# Fitting a minibinder to an SprT-like domain

An exposed strand edge needs hydrogen-bond partners, while greasy helix faces need shelter from water. A binder had to supply both at this site on an SprT-like domain-containing protein from an Acidobacteriota bacterium. All structures and binding effects described here were computed, and none were measured.

Target sequence: MRENWASELFGDYTPETMLIRVWMRTAVRKEITSFGTFLSTLCHEFCHHLDFQQFRFPDSWHTRGFYERAAALYHHARDTAPKRLFWVPVAGGRWRIDWPRTNRGA

Starting binder, 76 residues: GIEVKKVTKDKNGNITITFTLRPDDSPEDFADNIIANLKALADKKELPDEMIAQLLGDDDDDDDDDDDDDALFIYR

Predicted complex (target, then binder):
């Protein structure tokens, strides 16, 4: 299985070293990662950091609560109003954010 | 706060920025300070030129994520 493959698209977090890596995609995607995506990636990986180091979880899963904390962290950092999150169900009773609807506000 | 450990560029032009975190940073302190910290890093030229231009230039990027890559964050 290709575990952690999703976390390598924009960045990852290594709990043993407390390092975040972020990829600026110039050659592969033919565009530079926008600042919004970069900051969102940092907020996302920082939430993994919190799960491992402060909440002391043995793993850090992408639950609805995780995404809500990441989004709240991002909007706090940007000093912007929080967006209402819209959700799409995925396999296993899990959810992902519907970014087109979330960005539209509807 | 957050500190840059290294910036690497491979032969394909992929740029990786590695950041060090502190074990006791609170989410409020991170969020309150992260943009100021990133701007300070850019002023010291510790970020790639491409990121510096975006961080210190345009103010029209309010996109959180801008593609279907969200599905990859749900893999488990």
């Amino acid at each position: 299985m290709r575990e952690n493959w999703a976390s390598e698209l924009f960045g990852d977090y290594t709990p043993e070293t407390m390092l975040i890596r972020v990829w600026m995609r110039t050659a592969v995607r033919k565009e530079i990662t926008s600042f919004g995506t970069f900051l969102s990636t940092l907020c996302h990986e920082f939430c993994h950091h919190l799960d491992f180091q402060q909440f002391r979880f043995p793993d850090s899963w992408h639950t609805r609560g995780f995404y809500e904390r990441a989004a709240a962290l991002y909007h706090h950092a940007r000093d912007t109003a929080p967006k209402r999150l819209f959700w799409v169900p995925v396999a296993g009773g899990r959810w992902r954010i519907d970014w087109p609807r979330t960005n539209r506000g509807a | 706060g957050i500190e840059v450990k290294k910036v690497t560029k491979d032969k394909n032009g992929n740029i990786t920025i590695t950041f060090t975190l502190r074990p006791d940073d609170s989410p409020e302190d991170f969020a309150d300070n992260i943009i100021a910290n990133l701007k300070a890093l850019a002023d010291k030229k510790e970020l790639p030129d491409e990121m510096i231009a975006q961080l210190l230039g345009d103010d029209d990027d309010d996109d959180d994520d801008d593609d279907d890559d969200d599905a990859l964050f749900i893999y488990r």

In the starting model, the binder's second strand paired with target Met18 to Met24, and its first two helices covered a hydrophobic surface around target Phe35, Phe38, Leu42 and Phe46. A script chose the swaps, which were always made in the binder. Each variant was compared with the parent sequence, the best design up to that point.

## The hydrophobic face and the paired strand

The first variant was F30Y+I35F+D61E+L72I. Binder Phe30 had rested on target Leu42, Cys43, Phe46 and Leu73, binder Ile35 on target Phe35, Leu39 and Arg78, and binder Leu72 on target Trp5 and Ala6. Binder Asp61 had no lasting partner. Predicted affinity held level, and the parent stayed. In a shifted pose, the tyrosine kept most of the old packing and hydrogen-bonded to the backbone of target Leu42, suggesting that another aromatic ring fitted there. The new phenylalanine kept its neighbours, Glu61 stayed free, and Ile72 only grazed the target.

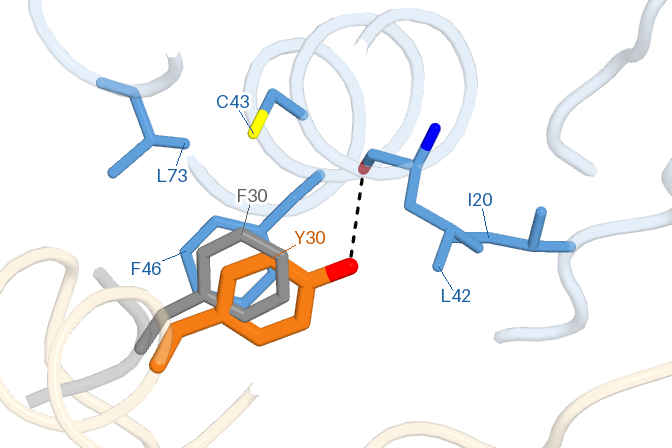
F30Y beside target Leu42, Cys43, Phe46 and Leu73, with the old side chain gray, the new one orange and target residues blue. These views use one predicted model apiece and draw its polar contacts as dashes; a bond that most other predictions lack is treated as absent in the text.

T20S+D69E altered binder Thr20, which lay against target Leu19, and binder Asp69, which had no persistent contact. The pair was predicted to be harmless but was not kept. The pose moved, the serine only brushed target Met18 and Leu19, and the glutamate found no partner. The threonine's methyl group apparently contributed little.

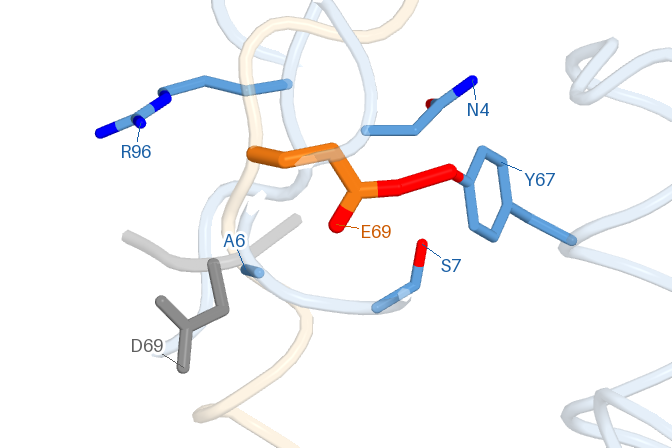
D69E near target Ala6, Ser7, Tyr67 and Arg96, with the old binder overlaid on the new pose.

R22T+D69P changed the same free aspartate along with binder Arg22, whose backbone hydrogen-bonded to target His49. This variant scored alongside the parent, which was retained. The proline made no stable contact, and the threonine preserved the bond, as one would expect when the main chain supplies it.

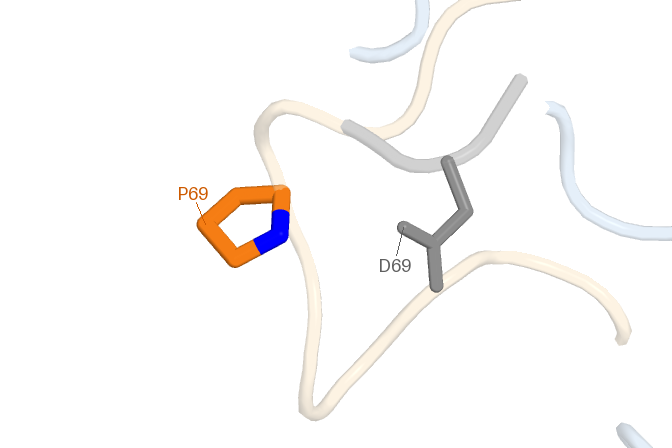
D69P with the old binder overlaid on the new pose and no target residue near enough to draw.

## The third helix, tail and strand flanks

In D70K+Y75A, binder Asp70 had been unengaged and binder Tyr75 had leaned on target Trp5. Predicted affinity rose, and this became the parent sequence. The pose shifted, with Lys70 lying against target Trp99 and Ala75 touching target His44 and bonding to it through the backbone. Binder Leu72 also reached target Ala71, and the backbone of binder Arg76 bonded to target His48. A smaller residue may have let the tail settle closer, while lysine's long chain suits a tryptophan face, but neither swap was tested alone.

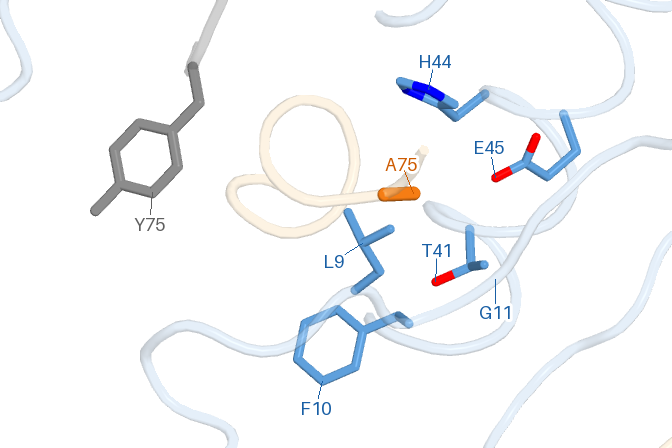
Y75A among target Phe10, Gly11, His44 and Glu45, with the old binder overlaid on the new pose.

Next came T16N+D25H. Binder Thr16 had touched target Arg21 and Trp23, while binder Asp25 lay on target Phe46 and made a backbone bond to target Gln54. Predicted binding was essentially unchanged, so the parent stood. The histidine reproduced the aspartate's contacts, implying that the negative charge was dispensable. The asparagine stayed on target Trp23 and bonded to the backbone of target Val22.

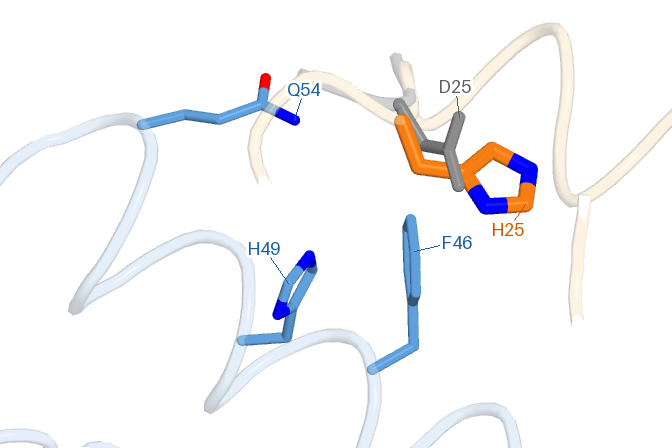
D25H beside target Phe46, His49 and Gln54.

L72F+F73L exchanged two neighbours. Binder Leu72 had nestled among target Ser40, Ala70, Ala71 and Tyr74, with a backbone bond to target His44. Binder Phe73 had met target Tyr67, Leu85, Ile97 and Trp99. The variant scored about level with the parent and was set aside. Yet neither new residue held a lasting contact, and binder Ala75 left target His44. The contacts did not explain why these losses cost so little.

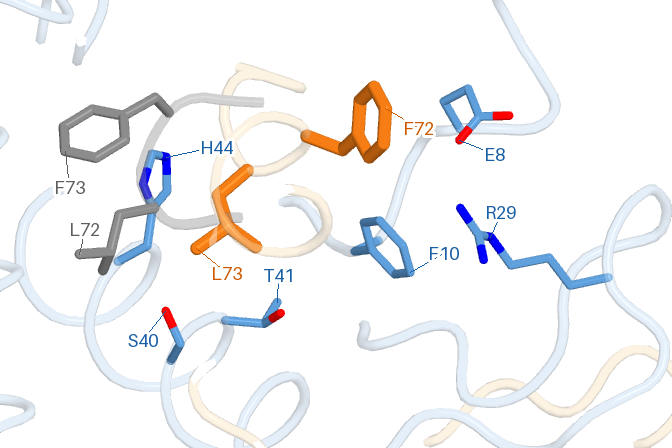
L72F+F73L near target Phe10, Ser40, Thr41 and His44, with the old binder overlaid on the new pose.

## The first helix and the strand beside it

P23L+F30G replaced binder Pro23, which touched target Met18 and bonded through its backbone to target Gln54, and binder Phe30 on its hydrophobic patch. The pair was predicted to weaken binding and was dropped. The leucine met target Gln53 instead, and the glycine scarcely reached target Phe46. Removing the ring probably left the patch poorly covered, although both swaps could also have loosened the binder's backbone.

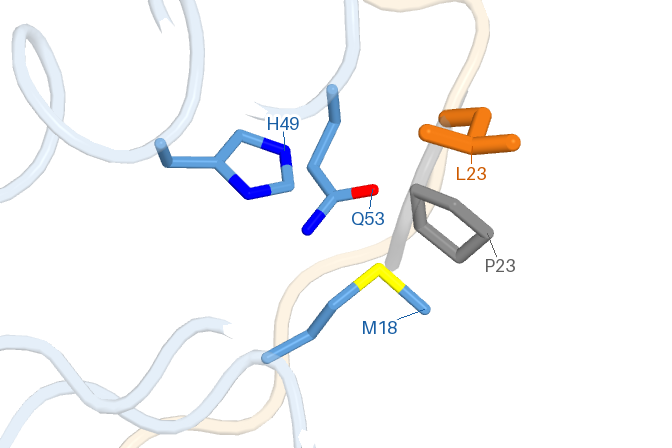
P23L near target Met18, His49 and Gln53.

In F19V+L55W, binder Phe19 had paired its backbone with target Ile20 and covered target Val22, Phe38 and Leu42. Binder Leu55 had touched target Phe35. Predicted affinity neither rose nor fell, and the parent remained. The valine kept the strand pairing but packed only against target Ile20. The tryptophan spread over target Ser34, Phe35 and Phe38 and bonded to the backbone of target Thr33, so added bulk at one position may have offset its loss at the other.

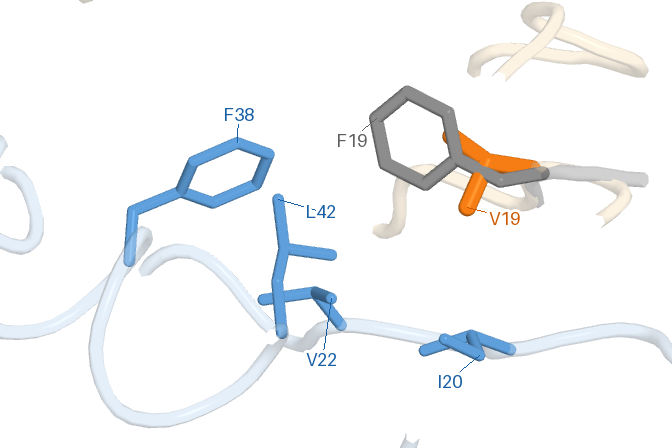
F19V with target Ile20, Val22, Phe38 and Leu42.

F19L+L21N+D32Y+A75S revisited binder Phe19. Binder Leu21 had sat among target Tyr13, Ile20, Phe46 and His49, binder Asp32 had bonded to target His76, and binder Ala75 had met target His44. This variant was predicted to bind more weakly and was discarded. Leu19 reached target Ile20 and Leu42, Asn21 lost both target Tyr13 and Phe46, and Tyr32 found no partner. Ser75 added bonds to target Glu45 and the backbone of target Gly11. Putting a polar amide in a greasy hollow was a plausible cost, though the other swaps may have shared the blame.

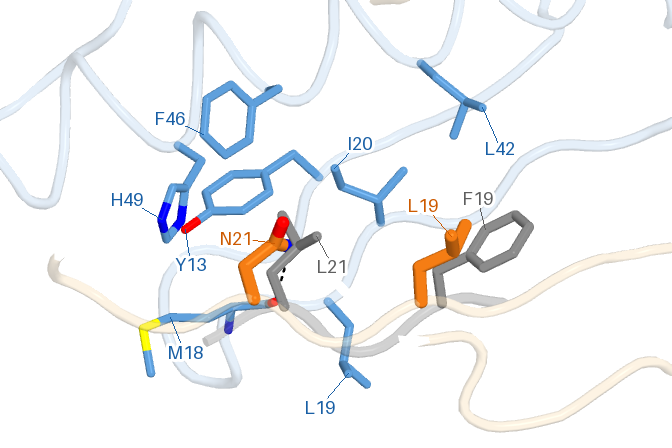
L21N+F19L among target Tyr13, Ile20, Leu42, Phe46 and His49.

## Outer contacts and the helical surface

T18Y+F73M changed binder Thr18, on target Leu19 and Arg21, and binder Phe73, in the cluster around target Trp99. The swaps were predicted to be neutral and were not adopted. The tyrosine kept the threonine's partners, while the methionine left the cluster and only skimmed target Glu8 and Phe10. Once again, the predictions seemed not to depend on a ring at binder position 73.

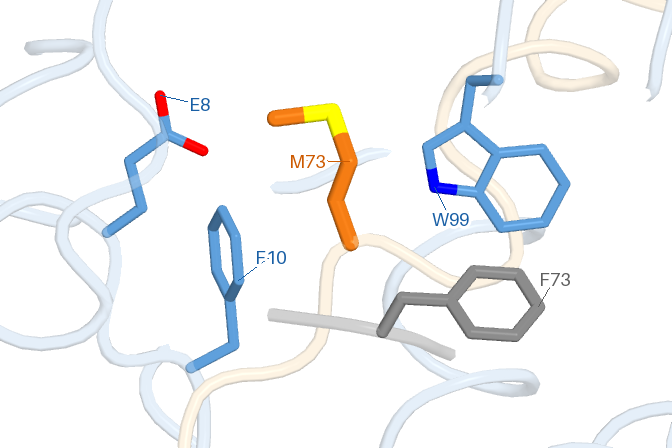
F73M near target Glu8, Phe10 and Trp99, with the old binder overlaid on the new pose.

Before P27A+R76K, binder Pro27 touched target Leu50. Binder Arg76 lay on target Asp12, with backbone bonds to target Gly11, His44, His48 and His62. The variant scored much like the parent, which stayed in place. The alanine made only glancing contacts, while the lysine kept most of the bonds and also touched target Leu9. This terminal residue appeared to attach mainly through its backbone.

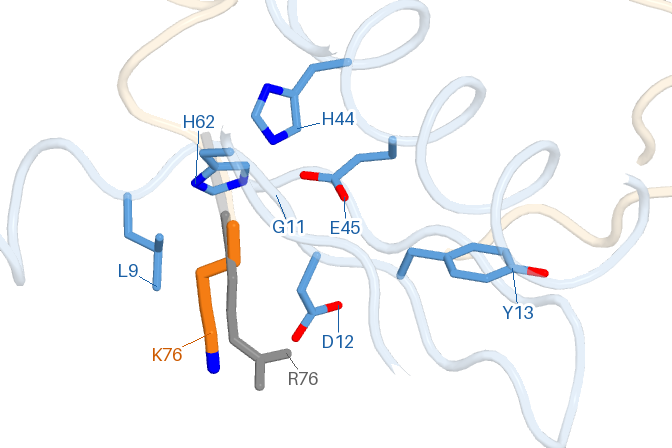
R76K beside target Leu9, Gly11, Asp12, His44 and His62.

F30R+K70E put a charge in place of binder Phe30, on its hydrophobic patch, and reversed the charge of binder Lys70, on target Trp99. Predicted affinity fell, leaving the parent unchanged. The arginine abandoned target Leu42, Cys43 and Leu73, lying on target Phe46 and Leu50 and bonding to target Gln54. The glutamate still touched target Trp99. A charged group was probably poor cover for the patch, but the charge reversal may also have mattered.

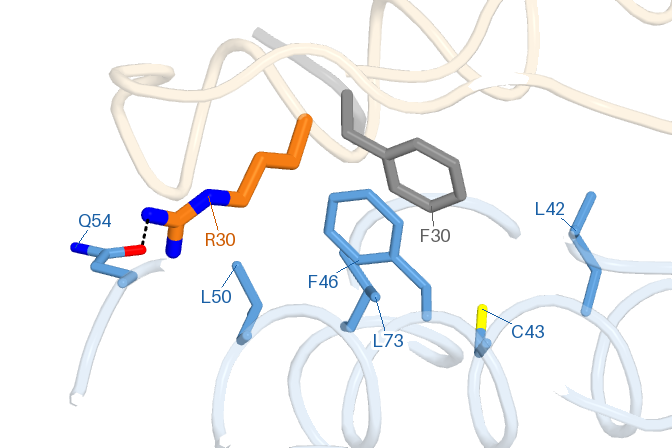
F30R among target Leu42, Cys43, Phe46, Leu50, Gln54 and Leu73.

D69L+I74L altered binder Asp69, by then salt-bridged to target Lys83, and binder Ile74, which rested on target Phe10. The pair was predicted to strengthen binding and became the parent sequence. Leu69 packed against target His75, Lys83 and Trp99, while Leu74 added backbone pairing with target Phe10. Binder Asp66 took over the salt bridge, and binder Asp63 formed another with target Arg78. The design thus seemed to gain nonpolar contact without giving up charge pairing, though the swaps' separate shares were unknown.

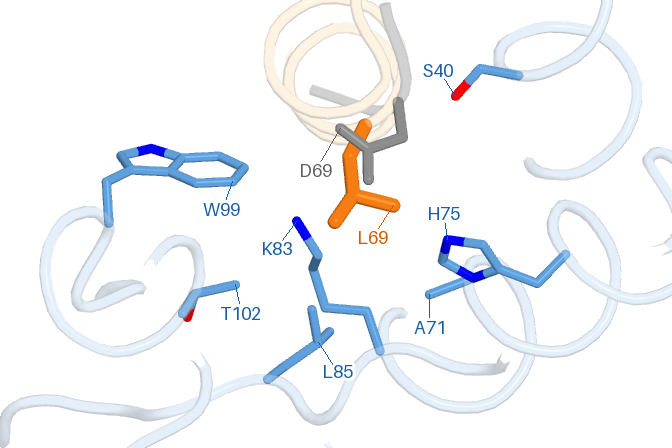
D69L beside target His75, Lys83, Leu85 and Trp99.

F30I+K70F placed hydrophobic substitutes at binder Phe30, still on its patch, and binder Lys70, still on target Trp99. It scored below the parent and was not carried forward. Phe70 stayed on the tryptophan, but Ile30 kept only target Phe46 and Leu73, and other contacts along the first helix lapsed. Hydrophobicity alone may not have replaced a ring's reach, although the loss of Lys70 again clouded the comparison.

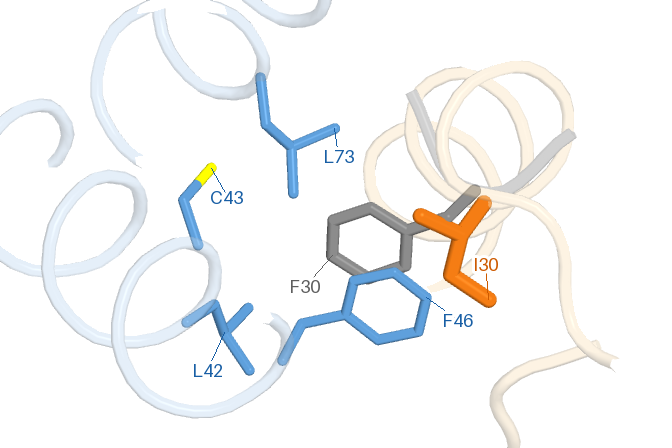
F30I with target Leu42, Cys43, Phe46 and Leu73.

## The paired strand and the tail

N14M+I17V+F19M+R76N began from binder Asn14, which grazed target Arg25 and Thr26, and binder Ile17, which paired with target Val22 and touched target Met24. Binder Phe19 covered target Val22, Phe38 and Leu42, and binder Arg76 lay on target Leu9 and Asp12. This variant was predicted to bind more tightly and became the parent sequence. Met14 packed on target Trp23, Val17 reached target Phe38, and Met19 kept the phenylalanine's partners. Asn76 retained backbone bonds to target Gly11, Glu45 and His48, while binder Asp63 lost its salt bridge. Better nonpolar fit along the strand was a possible cause, but no single swap could be credited.

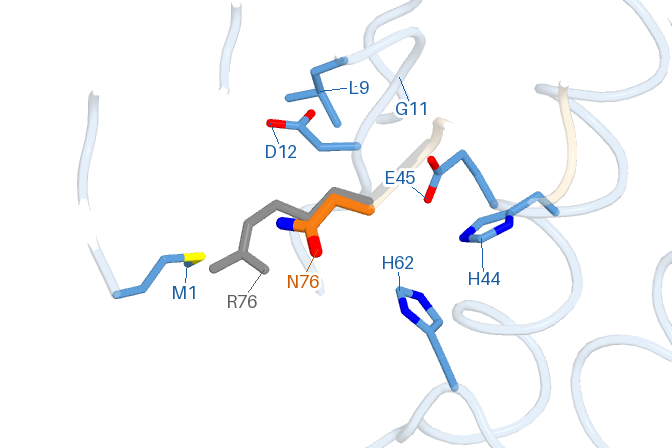
R76N near target Leu9, Gly11, Asp12, Glu45 and His62.

V17F+L72M changed binder Val17, on target Phe38, and binder Leu72, which touched target Ser40, Ala70 and Ala71 and made backbone bonds to target Ser40 and His44. The pair was predicted to be harmful, so the parent was kept. Phe17 extended to target Leu42, and Met72 added packing on target His44, Tyr67 and Tyr74 but lost the bond to target Ser40. Binder Ile2 left target Leu42, and binder Met19 left target Val22. The larger ring may have crowded its neighbours, so more contact need not mean a better fit.

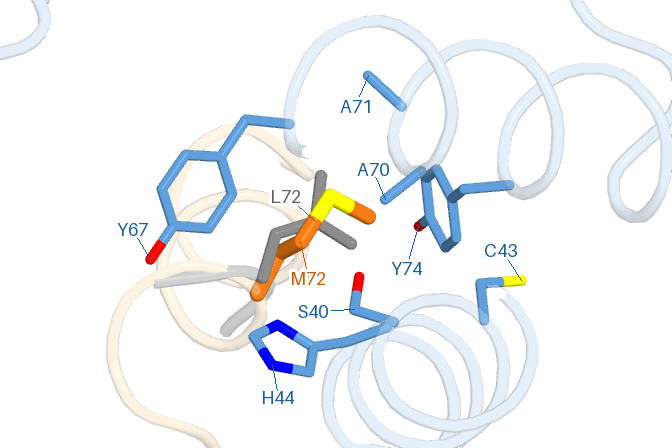
L72M among target Ser40, His44, Tyr67, Ala70, Ala71 and Tyr74.

## The assembled interface

The best design carried D70K+Y75A, D69L+I74L and N14M+I17V+F19M+R76N. It scored far above the starting binder, and its interface was modelled with confidence.

Final sequence: GIEVKKVTKDKNGMITVTMTLRPDDSPEDFADNIIANLKALADKKELPDEMIAQLLGDDDDDDDDDDDLKALFLAN

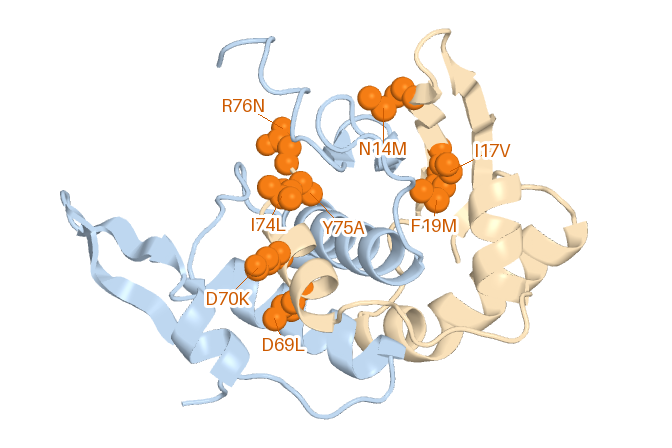
The final complex, with the target pale blue, the binder pale orange and side chains that differ from the start as orange spheres.

## What this target wants

The predictions favored backbone pairing of binder positions 15 to 21 with target Met18 to Met24, backed by moderately sized nonpolar side chains such as Val17, Met19 and Leu21. On the target's helical face, they favored an aromatic ring at binder position 30, with binder Ile34, Ile35, Leu38, Met51 and Leu55 covering the adjoining greasy surface.

At the tail, the preferred binder combined Leu69 and Lys70 against target Trp99 with Asp66 beside target Lys83. It had a small residue at position 75, and backbone bonds from positions 72, 74 and 76 to target His44, Phe10 and Gly11, respectively. Side-chain identity seemed less important at binder positions 22, 25 and 73.

The swaps to treat warily were glycine, arginine or isoleucine at binder position 30, a polar residue at 21, a bulky ring at 17, and loss of Lys70. Each appeared only alongside other swaps in variants with lower predicted affinity, so these cautions remain inferences.